# Tuning a minibinder against a DUF985 domain-containing protein

The target, a DUF985 domain-containing protein from Actinomycetota: MSESGNPDQRPETARRFDLAPHPEGGWFRRTWASGVAVETPGGERPAATCIHYLLTPGEESAWHVVASDEIWLWHGPGTLELRLGGAGDGPGEGESIVLGPDHAGGHVAQGIVPAGVWQTSRLAGDAEVLVTCIVSPGFSFDDWRLAE

The starting minibinder, 66 residues long: MEKALLKLFQQPNGLQYYIIIVGLYMEIRKEMLKSGLYSKEDVRALQKIMYKALDVYDDYSFKARQ

Co-folded model of the target and the binder:
Amino acid sequence: MSESGNPDQRPETARRFDLAPHPEGGWFRRTWASGVAVETPGGERPAATCIHYLLTPGEESAWHVVASDEIWLWHGPGTLELRLGGAGDGPGEGESIVLGPDHAGGHVAQGIVPAGVWQTSRLAGDAEVLVTCIVSPGFSFDDWRLAE
Amino acid sequence: MEKALLKLFQQPNGLQYYIIIVGLYMEIRKEMLKSGLYSKEDVRALQKIMYKALDVYDDYSFKARQ
């Protein structure tokens, strides 16, 4: 990727982890796909997939929904708010999960979004946040949708 | 379309081509929603066209680093 000959204009952490822009916002790259396959209503998928996902200042993960369960694993350094929006036709009221370093203050290292539940993420401060997102059954953009 | 997209992404500037495709998709989607002239079904039809390109890149970039 970085051998293109043009200056790489990505944020430093996106360059370092060789991440590409995600259509929901932020930067991602698939890092693992299970060799075990499962059948889903949308077709065959890996049993699970993993990505690195990065939000830098000024970016957010727009409201979206995935047909599989998703786990957000926090790596820092900043704090990320993951908000759930229910399972309706579009995002509604729901709870927030704060991923961050202040575990004594109620931050968690792991957030879980059930299949079919709307989700969005934003930085709670000025520092970028890297996460691993695990999707099971494995991710396909055919199972993913942005809010209209 | 899948084989043509894969050949494009395999070029030295594959990432740049992906960035252009994502940017175009998102700009078209934004204008469709803003206009008020398109149904949810129209927007979803655009998404289906672009989903193949997104999945092709995702799979290619993952396998290329294995």
């Amino acid at each position: 990727m970085s051998e293109s000959g043009n200056p790489d204009q990505r944020p430093e952490t996106a360059r370092r982890f060789d991440l590409a822009p995600h259509p929901e916002g932020g930067w991602f790259r698939r890092t693992w796909a299970s060799g075990v396959a499962v059948e889903t209503p949308g077709g065959e998928r890996p049993a699970a997939t993993c990505i690195h996902y990065l939000l830098t200042p000024g970016e957010e993960s727009a409201w979206h929904v995935v047909a599989s369960d998703e786990i957000w694993l926090w790596h820092g350094p900043g704090t990320l708010e993951l908000r759930l929006g229910g399972a309706g036709d579009g995002p509604g009221e729901g709870e927030s999960i704060v991923l961050g370093p202040d575990h004594a203050g109620g931050h968690v290292a792991q957030g879980i979004v059930p299949a079919g539940v709307w989700q969005t993420s934003r930085l709670a401060g000025d520092a970028e946040v890297l996460v691993t997102c695990i999707v099971s059954p494995g991710f396909s953009f055919d199972d993913w949708r942005l809010a209209e | 379309m899948e084989k043509a997209l894969l050949k494009l992404f395999q070029q030295p500037n594959g990432l740049q081509y992906y960035i252009i495709i994502v940017g175009l998709y998102m700009e078209i989607r934004k204008e469709m929603l803003k206009s008020g002239l398109y149904s949810k079904e129209d927007v979803r039809a655009l998404q289906k066209i672009m989903y193949k390109a997104l999945d092709v890149y995702d799979d290619y970039s993952f396998k290329a680093r294995q």

The site draws on two stretches of the target. The first includes Arg10, Asp18, a nonpolar patch formed by Ala20, Pro21 and Pro23, and a strand running from Phe28 to Ala33. The second, Phe141 to Glu148, mixes aromatic, aliphatic and charged side chains. The binder meets them with its second and third helices.

All structures and outcomes here are computed predictions, and none comes from an assay. Each candidate is made from the best design so far and compared with it, and its mutations are carried forward only if it ranks higher.

## 1. R44E and Y57P

With R44E and Y57P on the binder, predicted affinity falls far below that of the starting design. Both positions lie in helix 3, where Arg44 forms a salt bridge with target Glu148 and Tyr57 rests against target Ala20. The mutant cannot be placed reliably on the target. Glutamate may repel Glu148, and proline may break the helix, but their effects cannot be separated.

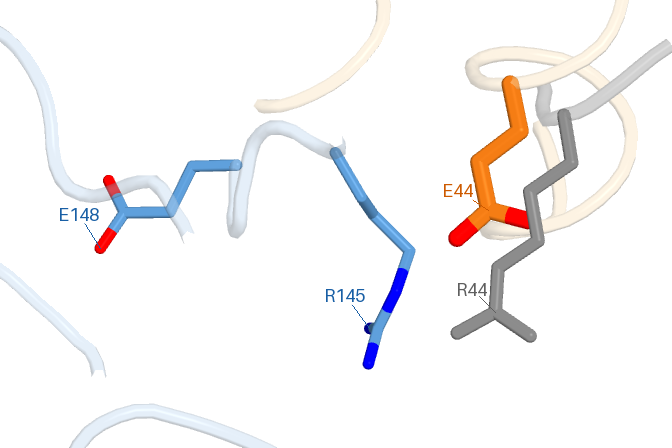
R44E is shown with the old side chain in gray, the new one in orange, and target Arg145 and Glu148 in blue. The close-ups each come from a single predicted structure, whose polar contacts are dashed; the description keeps to bonds found in a majority of the models.

## 2. P12V

Should P12V be made, recognition of the target is predicted to deteriorate sharply. Binder Pro12 sits in a loop and makes no lasting contact with the target, yet the valine variant has no dependable bound arrangement. Proline restricts backbone motion, so it may hold this loop in a shape that positions helix 2.

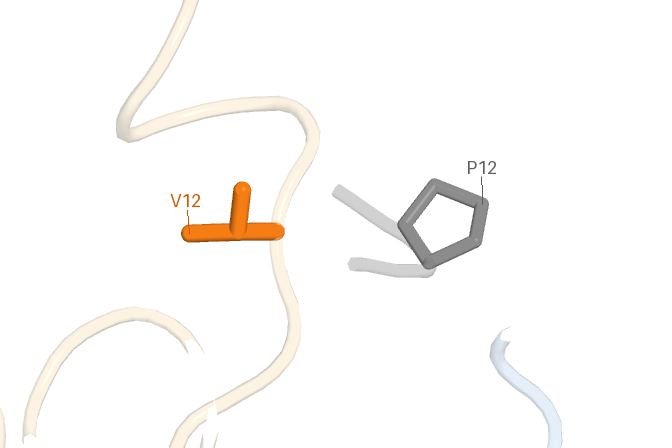
P12V is overlaid on the earlier design's pose, with no target residue near enough to draw.

## 3. Q47R

The binder with Q47R is a predicted hit comparable to the starting design. Gln47, in helix 3, only grazes target Arg145 and Leu146. Arginine lies against target Arg145 and hydrogen bonds to the backbone of target Phe141 and Trp144. The cost of ordering a long side chain beside another positive charge may cancel the benefit of those bonds.

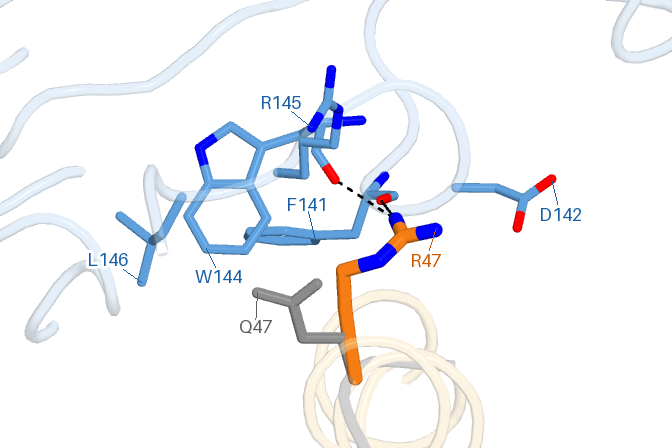
Q47R is shown with target Phe141, Asp142, Trp144, Arg145 and Leu146.

## 4. P12Q and R65Y

Together, P12Q and R65Y greatly decrease computed affinity. In helix 3, Tyr65 keeps arginine's contact with target Arg29 but loses the salt bridge to target Asp18. The bridge from binder Lys48 to target Asp142 also disappears. Gln12, like proline, has no persistent target contact, but the previous mutation there suggests that losing the loop proline could be costly in itself.

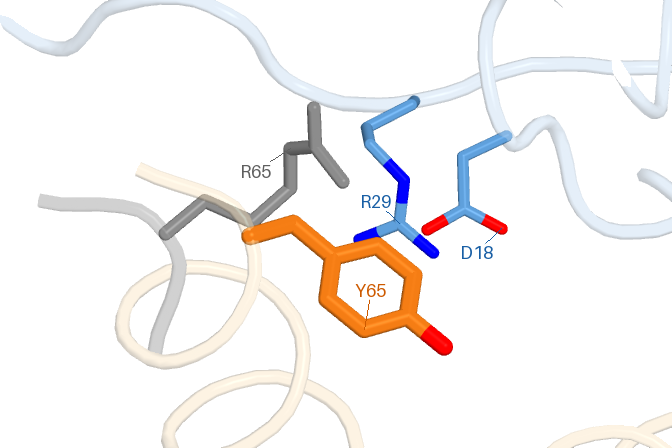
R65Y is shown beside target Asp18 and Arg29.

## 5. Y18L

If Y18L is made, modelled recognition deteriorates. Tyr18, in helix 2, covers target Ala20 and Pro21 and hydrogen bonds to the Pro21 backbone. Leucine still touches Pro21, but it misses Ala20 and has no hydroxyl to supply the bond. This patch appears to reward tyrosine's combination of a broad ring and a polar tip.

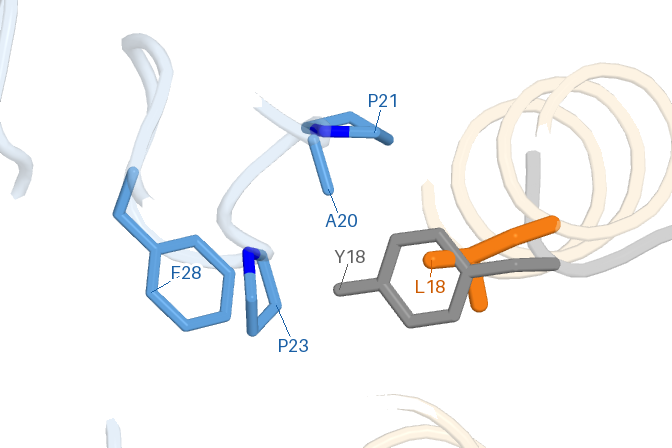
Y18L is shown with target Ala20, Pro21, Pro23 and Phe28.

## 6. Y51L

Y51L gives a predicted hit on a par with the starting design. Tyr51, in helix 3, contacts target Phe141, Asp142 and Trp144 and hydrogen bonds to the Trp144 backbone. Leucine retains only the contacts with the aromatic residues. Nonpolar contact seems sufficient here, although new contacts from binder Tyr25 and Gln47 may help compensate.

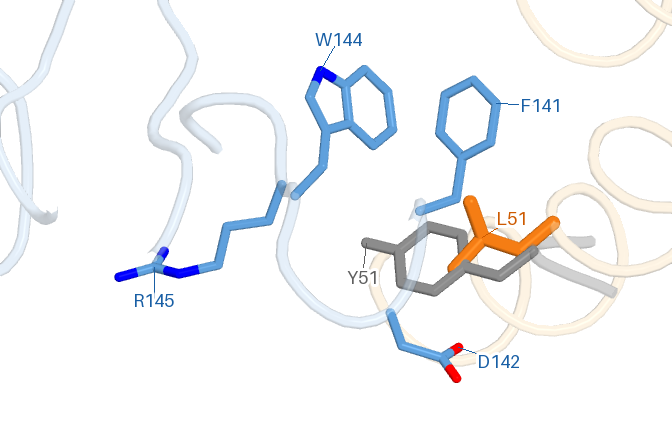
Y51L is shown among target Phe141, Asp142, Trp144 and Arg145.

## 7. K40I

With K40I, predicted affinity roughly matches that of the starting design. Lysine and isoleucine both lean on target Glu148 from helix 3. The lysine forms no salt bridge there, which may explain why its charge is dispensable.

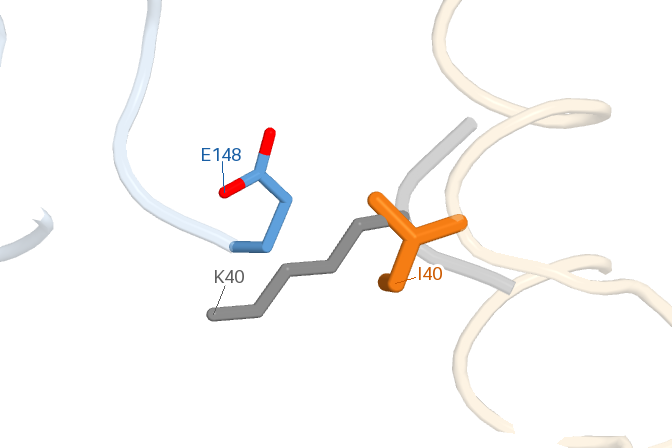
K40I is shown next to target Glu148.

## 8. L54V

Should L54V be made, recognition is expected to improve, and this candidate becomes the best design so far. Like leucine, valine contacts target Pro23 and Phe141 from helix 3. The differences lie around it: binder Met50 now reaches target Pro23, binder Asp58 meets target Phe28, and binder Asp59 forms a salt bridge with target Arg30. Some contacts lapse, including that of binder Val22 with target Pro23. The smaller side chain may let helix 3 settle more snugly.

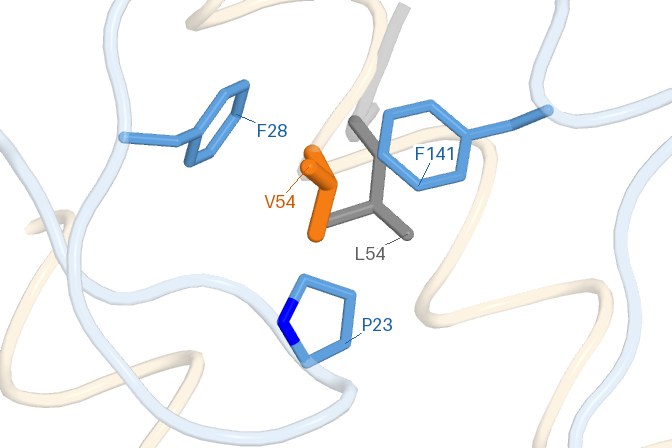
L54V is shown with target Pro23, Phe28 and Phe141.

## 9. V43P

The binder with V43P is predicted to be a far weaker hit than the best design so far. Binder Val43 only brushes target Glu148, yet with proline no trustworthy complex emerges. Proline lacks the amide hydrogen needed for helical hydrogen bonding, so distortion of helix 3 is the likely cause.

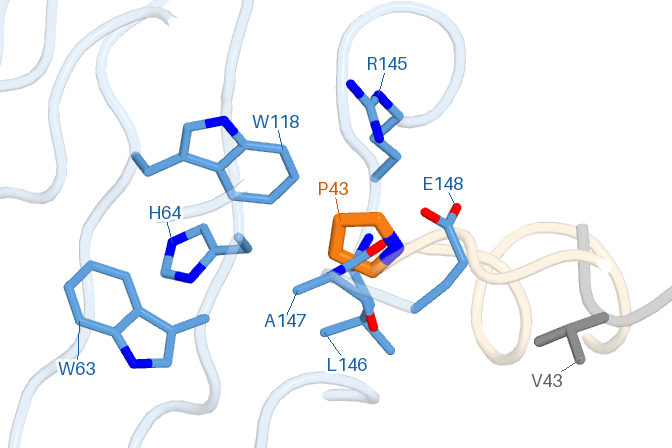
V43P is overlaid on the earlier design's pose, near target residues including Arg145, Leu146, Ala147 and Glu148.

## 10. R44V and Q47I

With R44V and Q47I, computed affinity drops steeply. In helix 3, Arg44 pairs with target Glu148, while Gln47 lightly touches target Leu146 and Glu148. Neither replacement keeps a stable contact, and binder Asp59 loses its bridge to target Arg30. Lost charge pairing may matter, as may the lower helix preference of beta-branched residues, but neither mutation is tested alone.

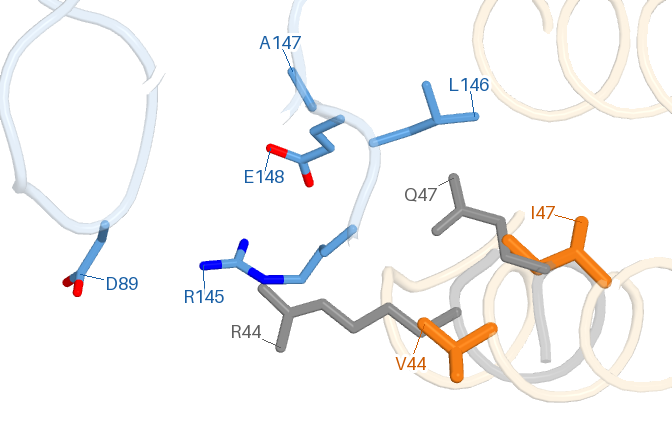
R44V and Q47I are shown with target Asp89 and the stretch from Arg145 to Glu148.

## 11. R65K

If R65K is made, predicted recognition continues essentially unaltered. From helix 3, lysine reproduces arginine's salt bridge with target Asp18 and likewise sits close to the positive charge of target Arg29. This conservative swap appears to preserve both the attraction and the repulsion.

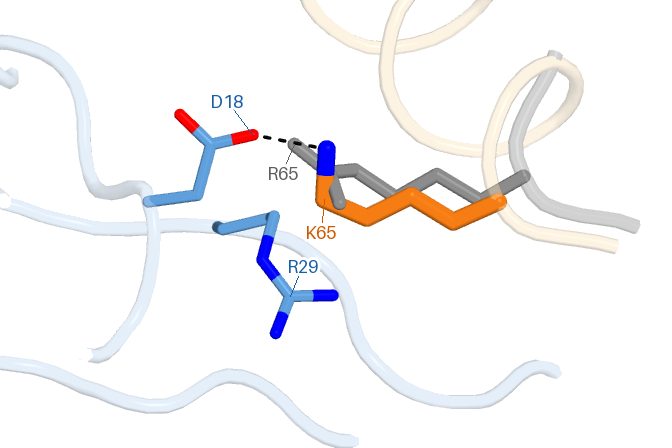
R65K is shown beside target Asp18 and Arg29.

## 12. R29N

R29N yields a much weaker predicted hit. The binder's own Arg29, in helix 2, lies along target Leu146 and hydrogen bonds to the backbone of target Ala147. Asparagine holds neither contact. Although it can donate hydrogen bonds, it is probably too short to span the gap.

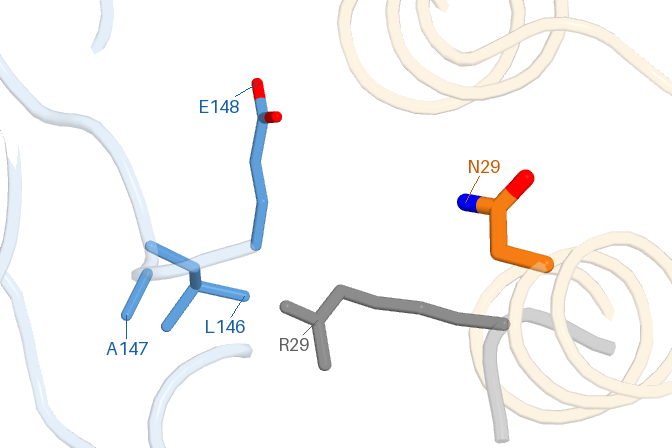
Binder mutation R29N is shown with target Leu146, Ala147 and Glu148.

## 13. R44K and M50W

Combining R44K and M50W, both in helix 3, decreases modelled affinity. Lys44 keeps the positive charge but hardly reaches target Glu148, and the salt bridge is lost. Trp50 contacts target Pro23 just as methionine does, so its bulk brings no new partner. Either lysine's shorter reach or crowding by tryptophan could be responsible.

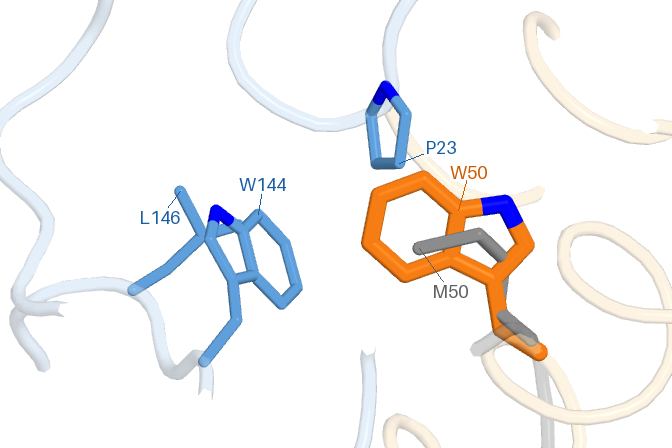
M50W is shown with target Pro23, Trp144 and Leu146.

## 14. P12T and L33Q

Should P12T and L33Q be made, recognition is predicted to worsen. In helix 2, Leu33 only skims target Glu148, whereas glutamine hydrogen bonds to its backbone. Binder position 12 still has no settled target contact, and the bridge from binder Asp59 to target Arg30 disappears. Losing the loop proline may outweigh the new bond, though the effect of L33Q alone is unknown.

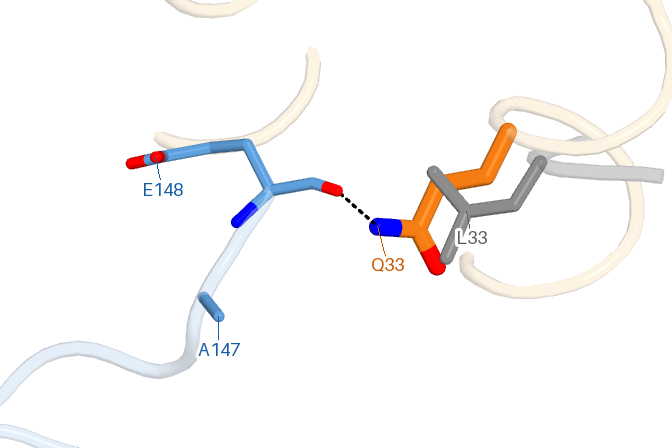
L33Q is shown next to target Ala147 and Glu148.

## 15. R65H

The binder with R65H is a stronger predicted hit, so His65 joins Val54 in the best design so far. Histidine replaces the salt bridge to target Asp18 with a hydrogen bond and stays in contact with target Arg29. Being mostly neutral, it plausibly engages Asp18 without repelling Arg29. This fits the other variants at this helix 3 position: lysine keeps the repulsion, and tyrosine, tested only alongside P12Q, loses Asp18.

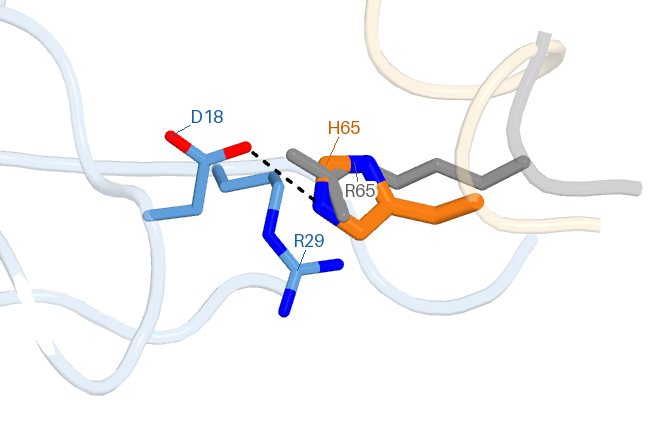
R65H is shown beside target Asp18 and Arg29.

## 16. L15W

With L15W, predicted affinity falls far below that of the best design so far. Leu15, in helix 2, rests on target Arg10, and tryptophan keeps that contact while adding target Asp8. Farther away, binder Met26 parts from target Leu146, and binder Arg44 stops packing against target Arg145. The large ring may shift the whole binder, though these contacts do not clearly explain so great a loss.

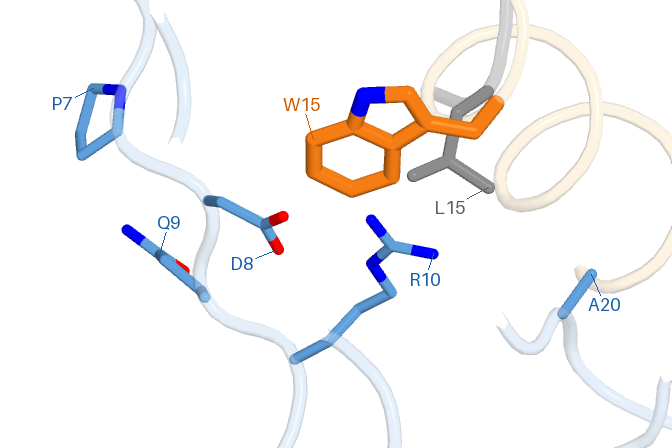
L15W is shown with target Pro7, Asp8, Gln9, Arg10 and Ala20.

## 17. Y51I and D55K

If Y51I and D55K are made, computed recognition improves, and both helix 3 mutations are kept. Beforehand, Tyr51 touches target Phe141 and hydrogen bonds to target Asp142. Isoleucine gives up that bond and nestles against target Phe141 and Trp144. Lys55 keeps aspartate's contact with Phe141 and adds a salt bridge to Asp142. The charge reversal is an appealing explanation, since Y51L changes little in the starting design, but no candidate isolates either mutation.

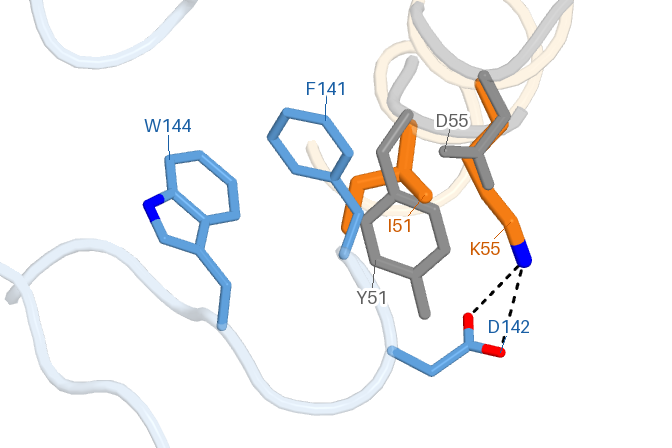
Y51I and D55K are shown with target Phe141, Asp142 and Trp144.

## The resulting design

The overall best design carries Y51I, L54V, D55K and R65H. It ranks far above the starting design, and its interface is predicted with confidence.

Its sequence: MEKALLKLFQQPNGLQYYIIIVGLYMEIRKEMLKSGLYSKEDVRALQKIMIKAVKVYDDYSFKAHQ

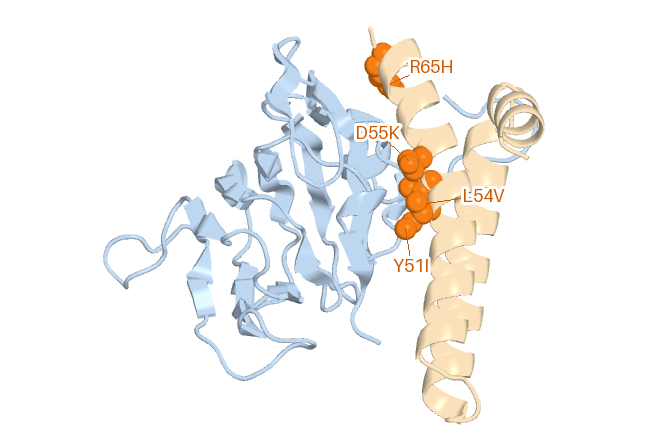
The whole final complex is shown with the target in pale blue, the binder in pale orange, and the side chains that differ from the start as orange spheres.

## What this target wants from a binder

In helix 2, the predictions favor side chains that both pack against the target and reach its backbone: binder Tyr18 at target Ala20 and Pro21, and binder Arg29 at target Leu146 and Ala147. Shorter replacements fare worse at both positions.

In helix 3, they favor moderately sized nonpolar residues, with Met50, Ile51 and Val54 covering target Pro23, Phe141 and Trp144. Complementary polar groups surround this core: binder Arg44 pairs with target Glu148, binder Lys55 with target Asp142, and the largely neutral binder His65 with target Asp18. Binder Asp58 bridges to target Arg30, and binder Phe62 lies along target Arg30 to Ala33, although no candidate tests either position.

The predictions argue against placing proline in helix 3, replacing the binder's loop Pro12, or putting tryptophan at position 15. Replacing Arg44 also looks risky, though that evidence comes only from paired mutations. An added contact does not by itself raise predicted affinity, so each mutation is best judged by its effect on the fold and the whole interface.